# Reading a nanobody interface on the toxin RelE

## The target surface and the starting design

The surface this binder covers is a patch where a few greasy side chains sit among basic, polar loops. It belongs to RelE, a toxin from Alteromonadales; toxins of this family cut messenger RNA on the ribosome. The binder is a nanobody, a single antibody domain that grips mainly with three loops, CDR1 to CDR3. Everything here is computed, not measured: the structures are predicted, and each verdict on binding is read from those predicted interfaces. Whether any of these proteins binds in reality is unknown.

Target sequence: MTEKLKNKHVGTHFTVEHCDKAIDSFEDALVSVSPHKKKKTVTNAIIQLIDRLANGKRMSKENFPQEGNLPQGKGKFNAFKKIPVRAYCWLSTKHPNTYFISHYTYKDKQKLDKRDIDKVHANWNSKEK
Starting binder sequence: QVQLQESGGGLVQPGGSLRLSCAASGFTFDGRFMGWFRQAPGKEREFVAASLWGLNTENYADSVKGRFTISTDNAKNTVYLQMNSLNSGDTAVYYCAADGRRTGIYTEPEAYAYWGQGTQVTVSS

Here is the predicted structure of the unmutated complex.
Amino acid sequence: MTEKLKNKHVGTHFTVEHCDKAIDSFEDALVSVSPHKKKKTVTNAIIQLIDRLANGKRMSKENFPQEGNLPQGKGKFNAFKKIPVRAYCWLSTKHPNTYFISHYTYKDKQKLDKRDIDKVHANWNSKEK
Amino acid sequence: QVQLQESGGGLVQPGGSLRLSCAASGFTFDGRFMGWFRQAPGKEREFVAASLWGLNTENYADSVKGRFTISTDNAKNTVYLQMNSLNSGDTAVYYCAADGRRTGIYTEPEAYAYWGQGTQVTVSS
């Protein structure tokens, strides 16, 4: 039975909530994942990472690094790294105990780029302002 | 009962360094912010640095970025603040704080349920 991403994941320490269109962006990233049966493996891995975060489990710097800056000096955002899909998220300052997942992207070889930074900032403005 | 105890404050010359320690007992740190705040005479308590224990997240006030480093030692239940390149504007009582159940904004003192007694840092020529 294939699990699917839920909009909210509630754990012992955090709610992990997808921003508007974030789940759509996950589906878009999966289009590029090959071969087709790897899509299920990637999806399950992402769900497991979300569950670890929601339950406050320790995350390695390799798998959950800080990436770029948030607007207005509000710190940095993190990435979930599960090759070849990457998710960007931040810890809300306005919403208690909440991580927002901004979006997912297909990244087989790329570093953080300006488009990803711009998307994080747009979603941050929508949720934090 | 949650207890936080700061140590390592003192008198230091401009350009010098100090390392503050905050020993904590009575709670589990995972998934909680541990923070450092400071208060100069006649001023409001201000945010210095915070670390989200175990989740690779840390943040600093603009006035201390690049000079101060927060770190943690799980085995000792201790949070550190390494303060380098100190100047007179850093003179204050430094407080260690821990959130209770992760409520509110971690850069605001009101988000923290537990506080230490404070340790004085004085930077004088």

Both chains are numbered sequentially, so the binder's numbers do not follow an antibody scheme. In the starting model, CDR2 does much of the work. The binder's Leu52 and Leu55 meet the target's Phe14, and its Asn56 hydrogen-bonds to the backbone of the target's Met59 and Ser60. CDR3 lies along the target's Thr93 to Asn97 stretch, while CDR1 reaches the target's His13 and Leu91.

## CDR3 and CDR2, taken in turn

Problem: The starting binder is the first working design. Its Asp99, in CDR3, has no steady contact with the target. Which direction does predicted binding move with D99N?

Solution: Upward, so D99N is carried forward. Asn99 has no steady contact either. The mutation removes a negative charge while keeping a similar size, but the contacts do not explain the gain.

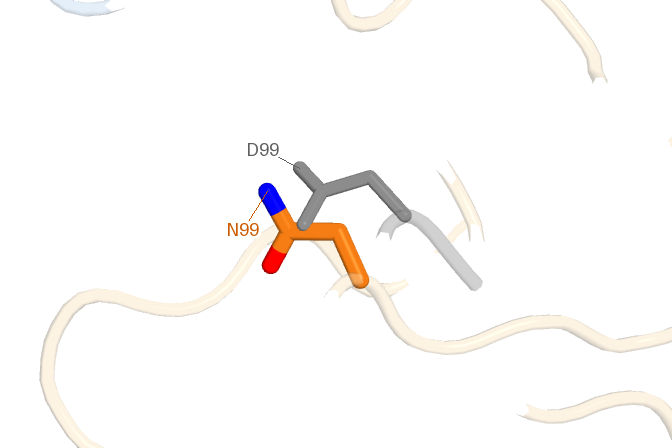
D99N in CDR3, with no target residue close enough to be drawn. These views use one predicted model apiece and draw its polar contacts as dashes; only those that persist from model to model count as bonds in the text.

Problem: Glu58, in CDR2, only grazes the target's Gln66. Relative to the working design, is the E58T variant predicted to be a tighter or a looser binder?

Solution: Looser, so Glu58 stays. Thr58 makes the same slight contact with Gln66, but the binder's neighboring Leu55 loses its contact with the target's Phe14. Threonine is shorter and uncharged, which may matter here, though the local contacts hardly show it.

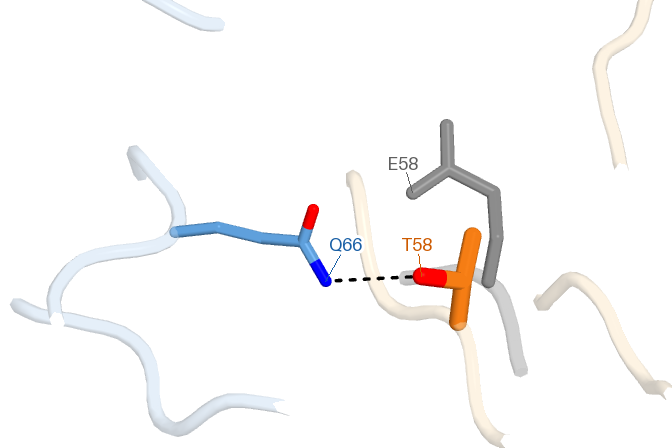
E58T in CDR2, beside the target's Gln66.

Problem: Leu55, in CDR2, nestles against the target's Phe14, Leu53, Gly56 and Met59. Imagine a version that differs from the working design only by L55F. How would its predicted affinity compare?

Solution: Lower, and the mutation is dropped. The model does not place Phe55 reliably, so its contacts cannot be read. A likely reason is that the larger aromatic ring fits poorly where leucine sat.

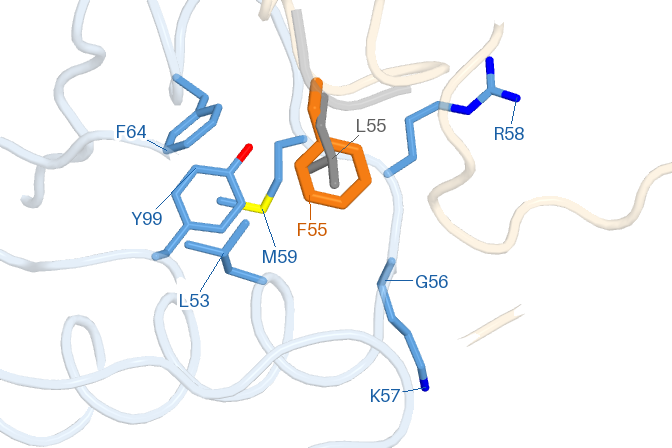
L55F in CDR2, with the target's Leu53, Gly56, Lys57, Arg58, Met59, Phe64 and Tyr99.

Problem: Thr103, in CDR3, makes only a light contact with the target's Asn97. Does T103N raise predicted binding?

Solution: It doesn't; predicted binding is flat, and Thr103 is kept. Asn103 touches Asn97 just as lightly. Swapping one small polar side chain for another probably changes little at such a loose contact.

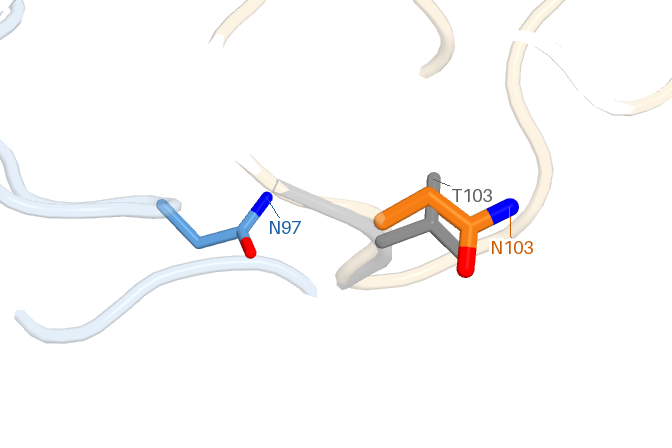
T103N in CDR3, beside the target's Asn97.

Problem: Asn56, in CDR2, uses its side chain to hydrogen-bond to the backbone of the target's Met59, Ser60 and Phe64. It also lies against Lys61, and its own backbone bonds to Asn78. Which direction does predicted binding move with N56F?

Solution: Downward, so Asn56 remains. Phe56 rests against Met59, Ser60 and Lys61, and its backbone now bonds to the target's Gln66. Phenylalanine's side chain cannot hydrogen-bond, so the likely cost is the loss of asparagine's bonds to the target backbone.

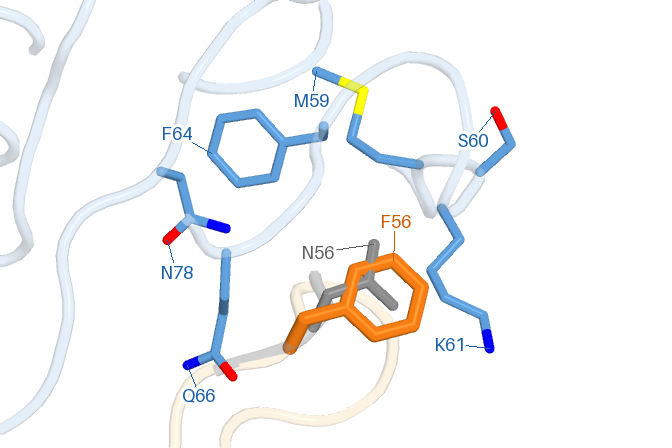
N56F in CDR2, with the target's Met59, Ser60, Lys61, Phe64, Gln66 and Asn78.

Problem: Arg101, in CDR3, has no steady contact in the working design. Relative to that design, is the R101T variant predicted to be a tighter or a looser binder?

Solution: Neither; predicted affinity matches the working design, which keeps Arg101. Thr101 settles against the target's His13, and the binder's Thr57 gains contact with Leu91 and a hydrogen bond to Tyr99. These additions bring no predicted gain, perhaps because losing arginine's positive charge and length offsets them.

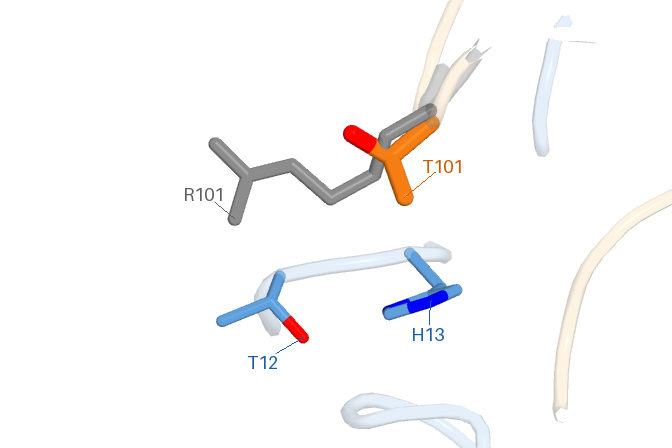
R101T in CDR3, with the target's Thr12 and His13.

## The CDR2 face

Problem: Back at Glu58, the contact with the target's Gln66 is still slight. Imagine a version that differs from the working design only by E58P. How would its predicted affinity compare?

Solution: Much lower, so Glu58 stays again. The model gives Pro58 no dependable position. Proline stiffens the chain and has no backbone N-H to offer, which probably disturbs this stretch of CDR2 more than threonine did.

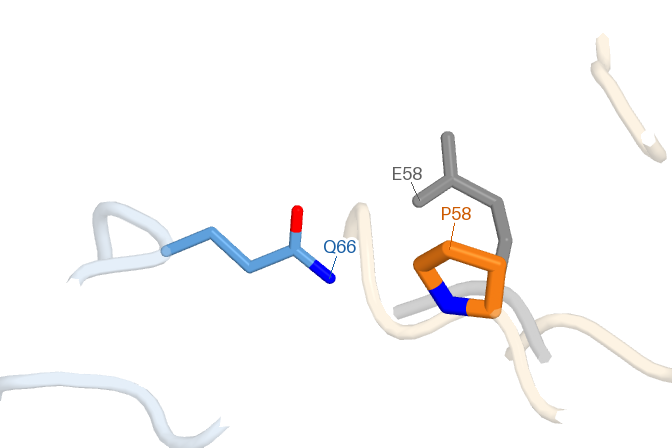
E58P in CDR2, beside the target's Gln66.

Problem: Leu52, in CDR2, lies against the target's Phe14 and Tyr99. Does L52V raise predicted binding?

Solution: It does, by a wide margin, and the working design now carries both D99N and L52V. Val52 keeps Phe14 but gives up Tyr99. The binder's Thr57 now meets Leu91 and Tyr99 and hydrogen-bonds to Tyr99, while losing its bond to Asn78. Contacts from Phe33 to Leu91 and from Asn56 to Lys61 also go. The smaller valine may leave room for this rearrangement. Still, R101T brought similar Thr57 contacts without a gain, so they cannot be the whole explanation.

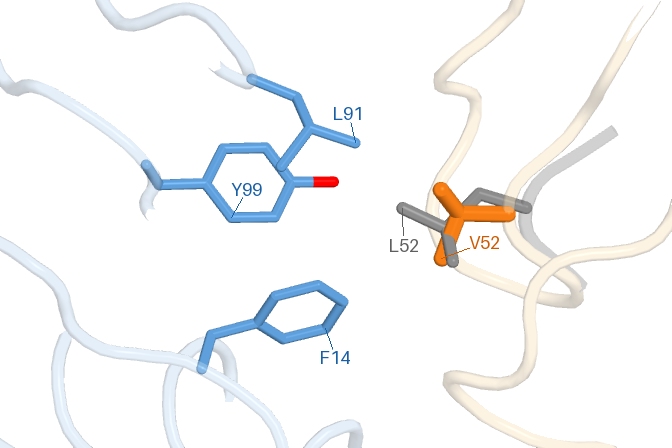
L52V in CDR2, with the target's Phe14, Leu91 and Tyr99.

Problem: In the new working design, the side chain of Asn56 hydrogen-bonds to the backbone of the target's Phe64, and its backbone bonds to Asn78. Which direction does predicted binding move with N56Y?

Solution: Sharply downward, so Asn56 is retained. Tyr56 lies against Ser60 and Lys61, and its backbone bonds to Gln66 and Asn78, but the side-chain bond to Phe64 is gone. Elsewhere, Leu55 loses Gly56, Thr57 loses its packing against Tyr99, and Asn74 loses Arg58; the binder's Tyr106 gains Thr93. As with phenylalanine, a bulky ring seems a poor substitute for a compact side chain that bonds to the target backbone.

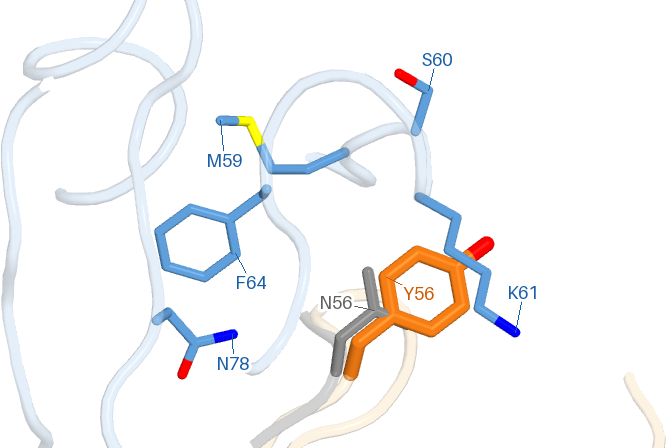
N56Y in CDR2, with the target's Met59, Ser60, Lys61, Phe64 and Asn78.

Problem: Leu55 still sits among the target's Phe14, Leu53, Gly56 and Met59, but its neighbor is now Val52. Relative to this working design, is the L55F variant predicted to be a tighter or a looser binder?

Solution: Much looser, and Leu55 stays. This time Phe55 is placed, and it touches more than leucine did, adding Lys57, Phe64 and Tyr99. Phe33 and Asn56 gain contacts too, but Thr57 loses Tyr99, Asn74 loses Arg58 and Ile105 loses His95. The extra bulk probably crowds the site, a reminder that more contacts need not mean better predicted binding.

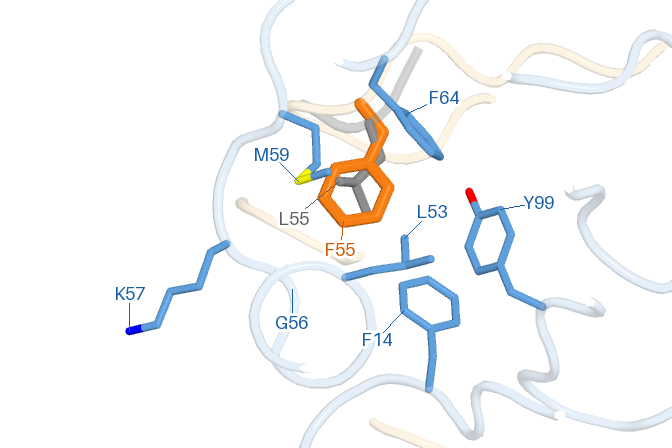
L55F in CDR2, with the target's Phe14, Leu53, Gly56, Lys57, Met59, Phe64 and Tyr99.

Problem: The same Leu55 can also be made smaller and more polar. Imagine a version that differs from the working design only by L55T. How would its predicted affinity compare?

Solution: Far lower, so leucine is kept. Thr55 reaches Leu53, Met59 and Phe64 but loses Phe14 and Gly56. The binder's Lys65 also drops its bond to the backbone of Gly73, and Ile105 loses Thr93 and Lys94. Threonine likely offers too little greasy surface here, just as phenylalanine appears to bring too much bulk.

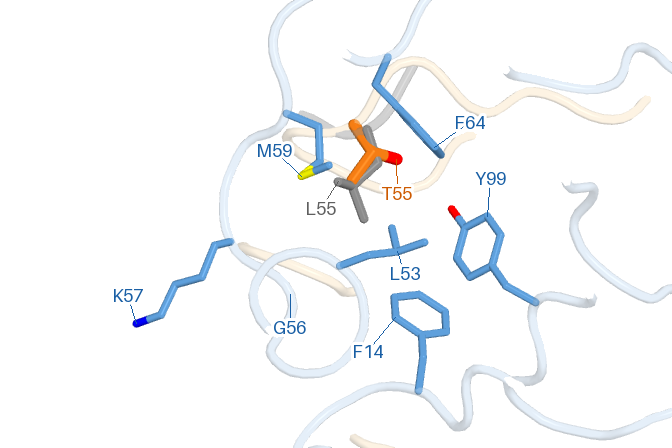
L55T in CDR2, with the target's Phe14, Leu53, Gly56, Lys57, Met59, Phe64 and Tyr99.

## CDR3 along the Thr93 to Asn97 stretch

Problem: Ile105, in CDR3, lies against the target's Thr93, Lys94, His95 and Pro96. Does I105L raise predicted binding?

Solution: It doesn't; predicted binding holds level, and isoleucine stays. Leu105 keeps all but Thr93. Asn56 gains contacts with Lys61 and Gln66, while Asn74 loses Arg58 and Gly104 loses one backbone bond to Asn97. The two side chains are equally greasy and alike in size, which fits the small effect.

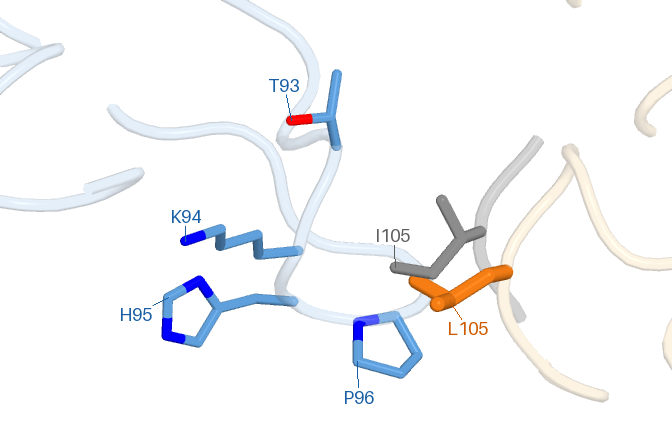
I105L in CDR3, with the target's Thr93, Lys94, His95 and Pro96.

Problem: Gly104, in CDR3, has no side chain. Its backbone bonds to the target's Asn97, at both that residue's backbone and its side chain. Which direction does predicted binding move with G104A?

Solution: Downward, so glycine is kept. Ala104 loses both bonds and only brushes Pro96, although Phe33 gains Leu91 and Tyr106 gains Thr93. Even one added methyl group seems to disturb this close backbone contact.

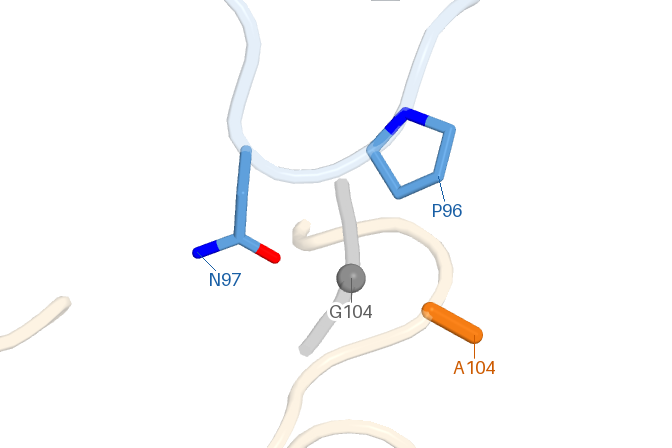
G104A in CDR3, with the target's Pro96 and Asn97.

Problem: Proline restrains the backbone as well as adding bulk. Relative to the working design, with its two Gly104 bonds to the target's Asn97, is the G104P variant predicted to be a tighter or a looser binder?

Solution: Much looser, and Gly104 remains. Pro104 lightly touches Pro96 and Asn97 but makes neither bond. Ile105 loses Thr93 and His95, despite the same gains at Phe33 and Tyr106 as with alanine. Proline has no backbone N-H, and its rigid ring probably adds to the trouble.

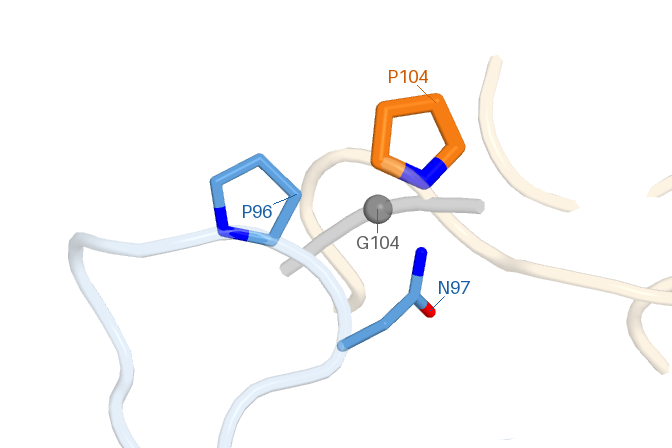
G104P in CDR3, with the target's Pro96 and Asn97.

Problem: Tryptophan puts the largest side chain of all where the backbone of Gly104 bonds to the target's Asn97. Imagine a version that differs from the working design only by G104W. How would its predicted affinity compare?

Solution: Far lower, so glycine stays. Trp104 has no trustworthy placement in the model, so its contacts are unknown. Its size alone is a plausible reason at so tight a spot.

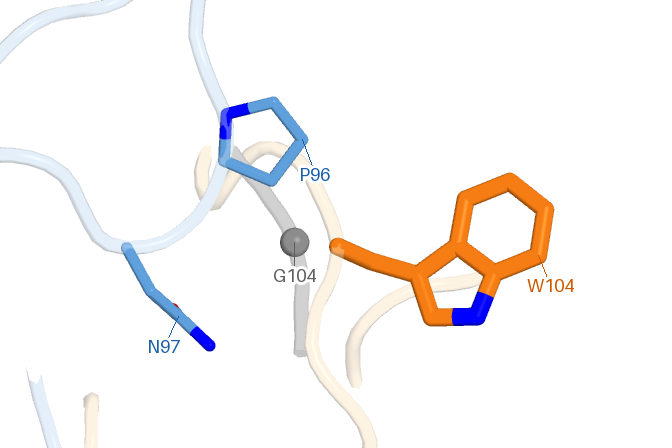
G104W in CDR3, with the target's Pro96 and Asn97.

Problem: Isoleucine is greasy and branched, but smaller than tryptophan. With Gly104 again bonded through its backbone to the target's Asn97, does G104I raise predicted binding?

Solution: It doesn't; it lowers it severely, and glycine is kept. Ile104 retains one backbone bond to Asn97. Phe33 and Tyr106 gain contacts, but Leu55 loses Gly56, Asn74 loses its bond to Arg58 and Ile105 loses Thr93. Saving one bond does not appear to make up for the added bulk.

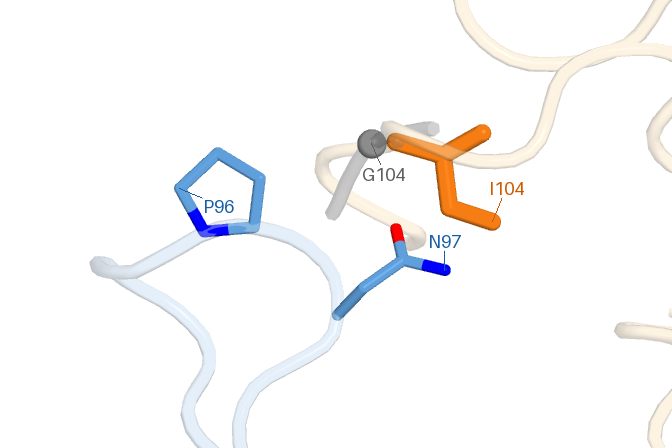
G104I in CDR3, with the target's Pro96 and Asn97.

The best design overall is therefore the starting binder with D99N and L52V, predicted to bind far better than the start.

Final binder sequence: QVQLQESGGGLVQPGGSLRLSCAASGFTFDGRFMGWFRQAPGKEREFVAASVWGLNTENYADSVKGRFTISTDNAKNTVYLQMNSLNSGDTAVYYCAANGRRTGIYTEPEAYAYWGQGTQVTVSS

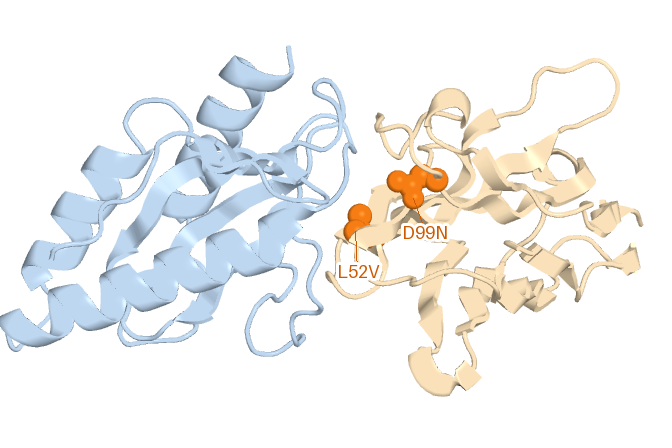
The whole final complex, with the target in pale blue, the binder in pale orange and the side chains that differ from the start as orange spheres.

## What this target wants from a binder

The predictions favor a CDR2 that fits closely without crowding. Position 52 does best with valine, a small greasy side chain against the target's Phe14. Position 55 wants leucine among Phe14, Leu53, Gly56 and Met59, since both a larger aromatic and a smaller polar residue fare worse. Position 56 wants asparagine, whose compact side chain can bond to the target's backbone; aromatic rings are best avoided there. At position 58, glutamate is favored over threonine and especially over proline, though its contacts only partly show why.

In CDR3, position 104 wants glycine, with its backbone close to the target's Asn97; every side chain tried there is predicted to weaken binding. Position 105 wants a greasy, medium-sized residue, and isoleucine and leucine serve about equally. Positions 101 and 103 tolerate the changes tried. Asparagine at position 99 is favored over aspartate, for reasons the contacts leave open.

The final model also shows the binder's Asp30 in a salt bridge with the target's Arg58, and Thr57 bonded to Tyr99. Neither position was varied, so their importance remains a reasonable guess.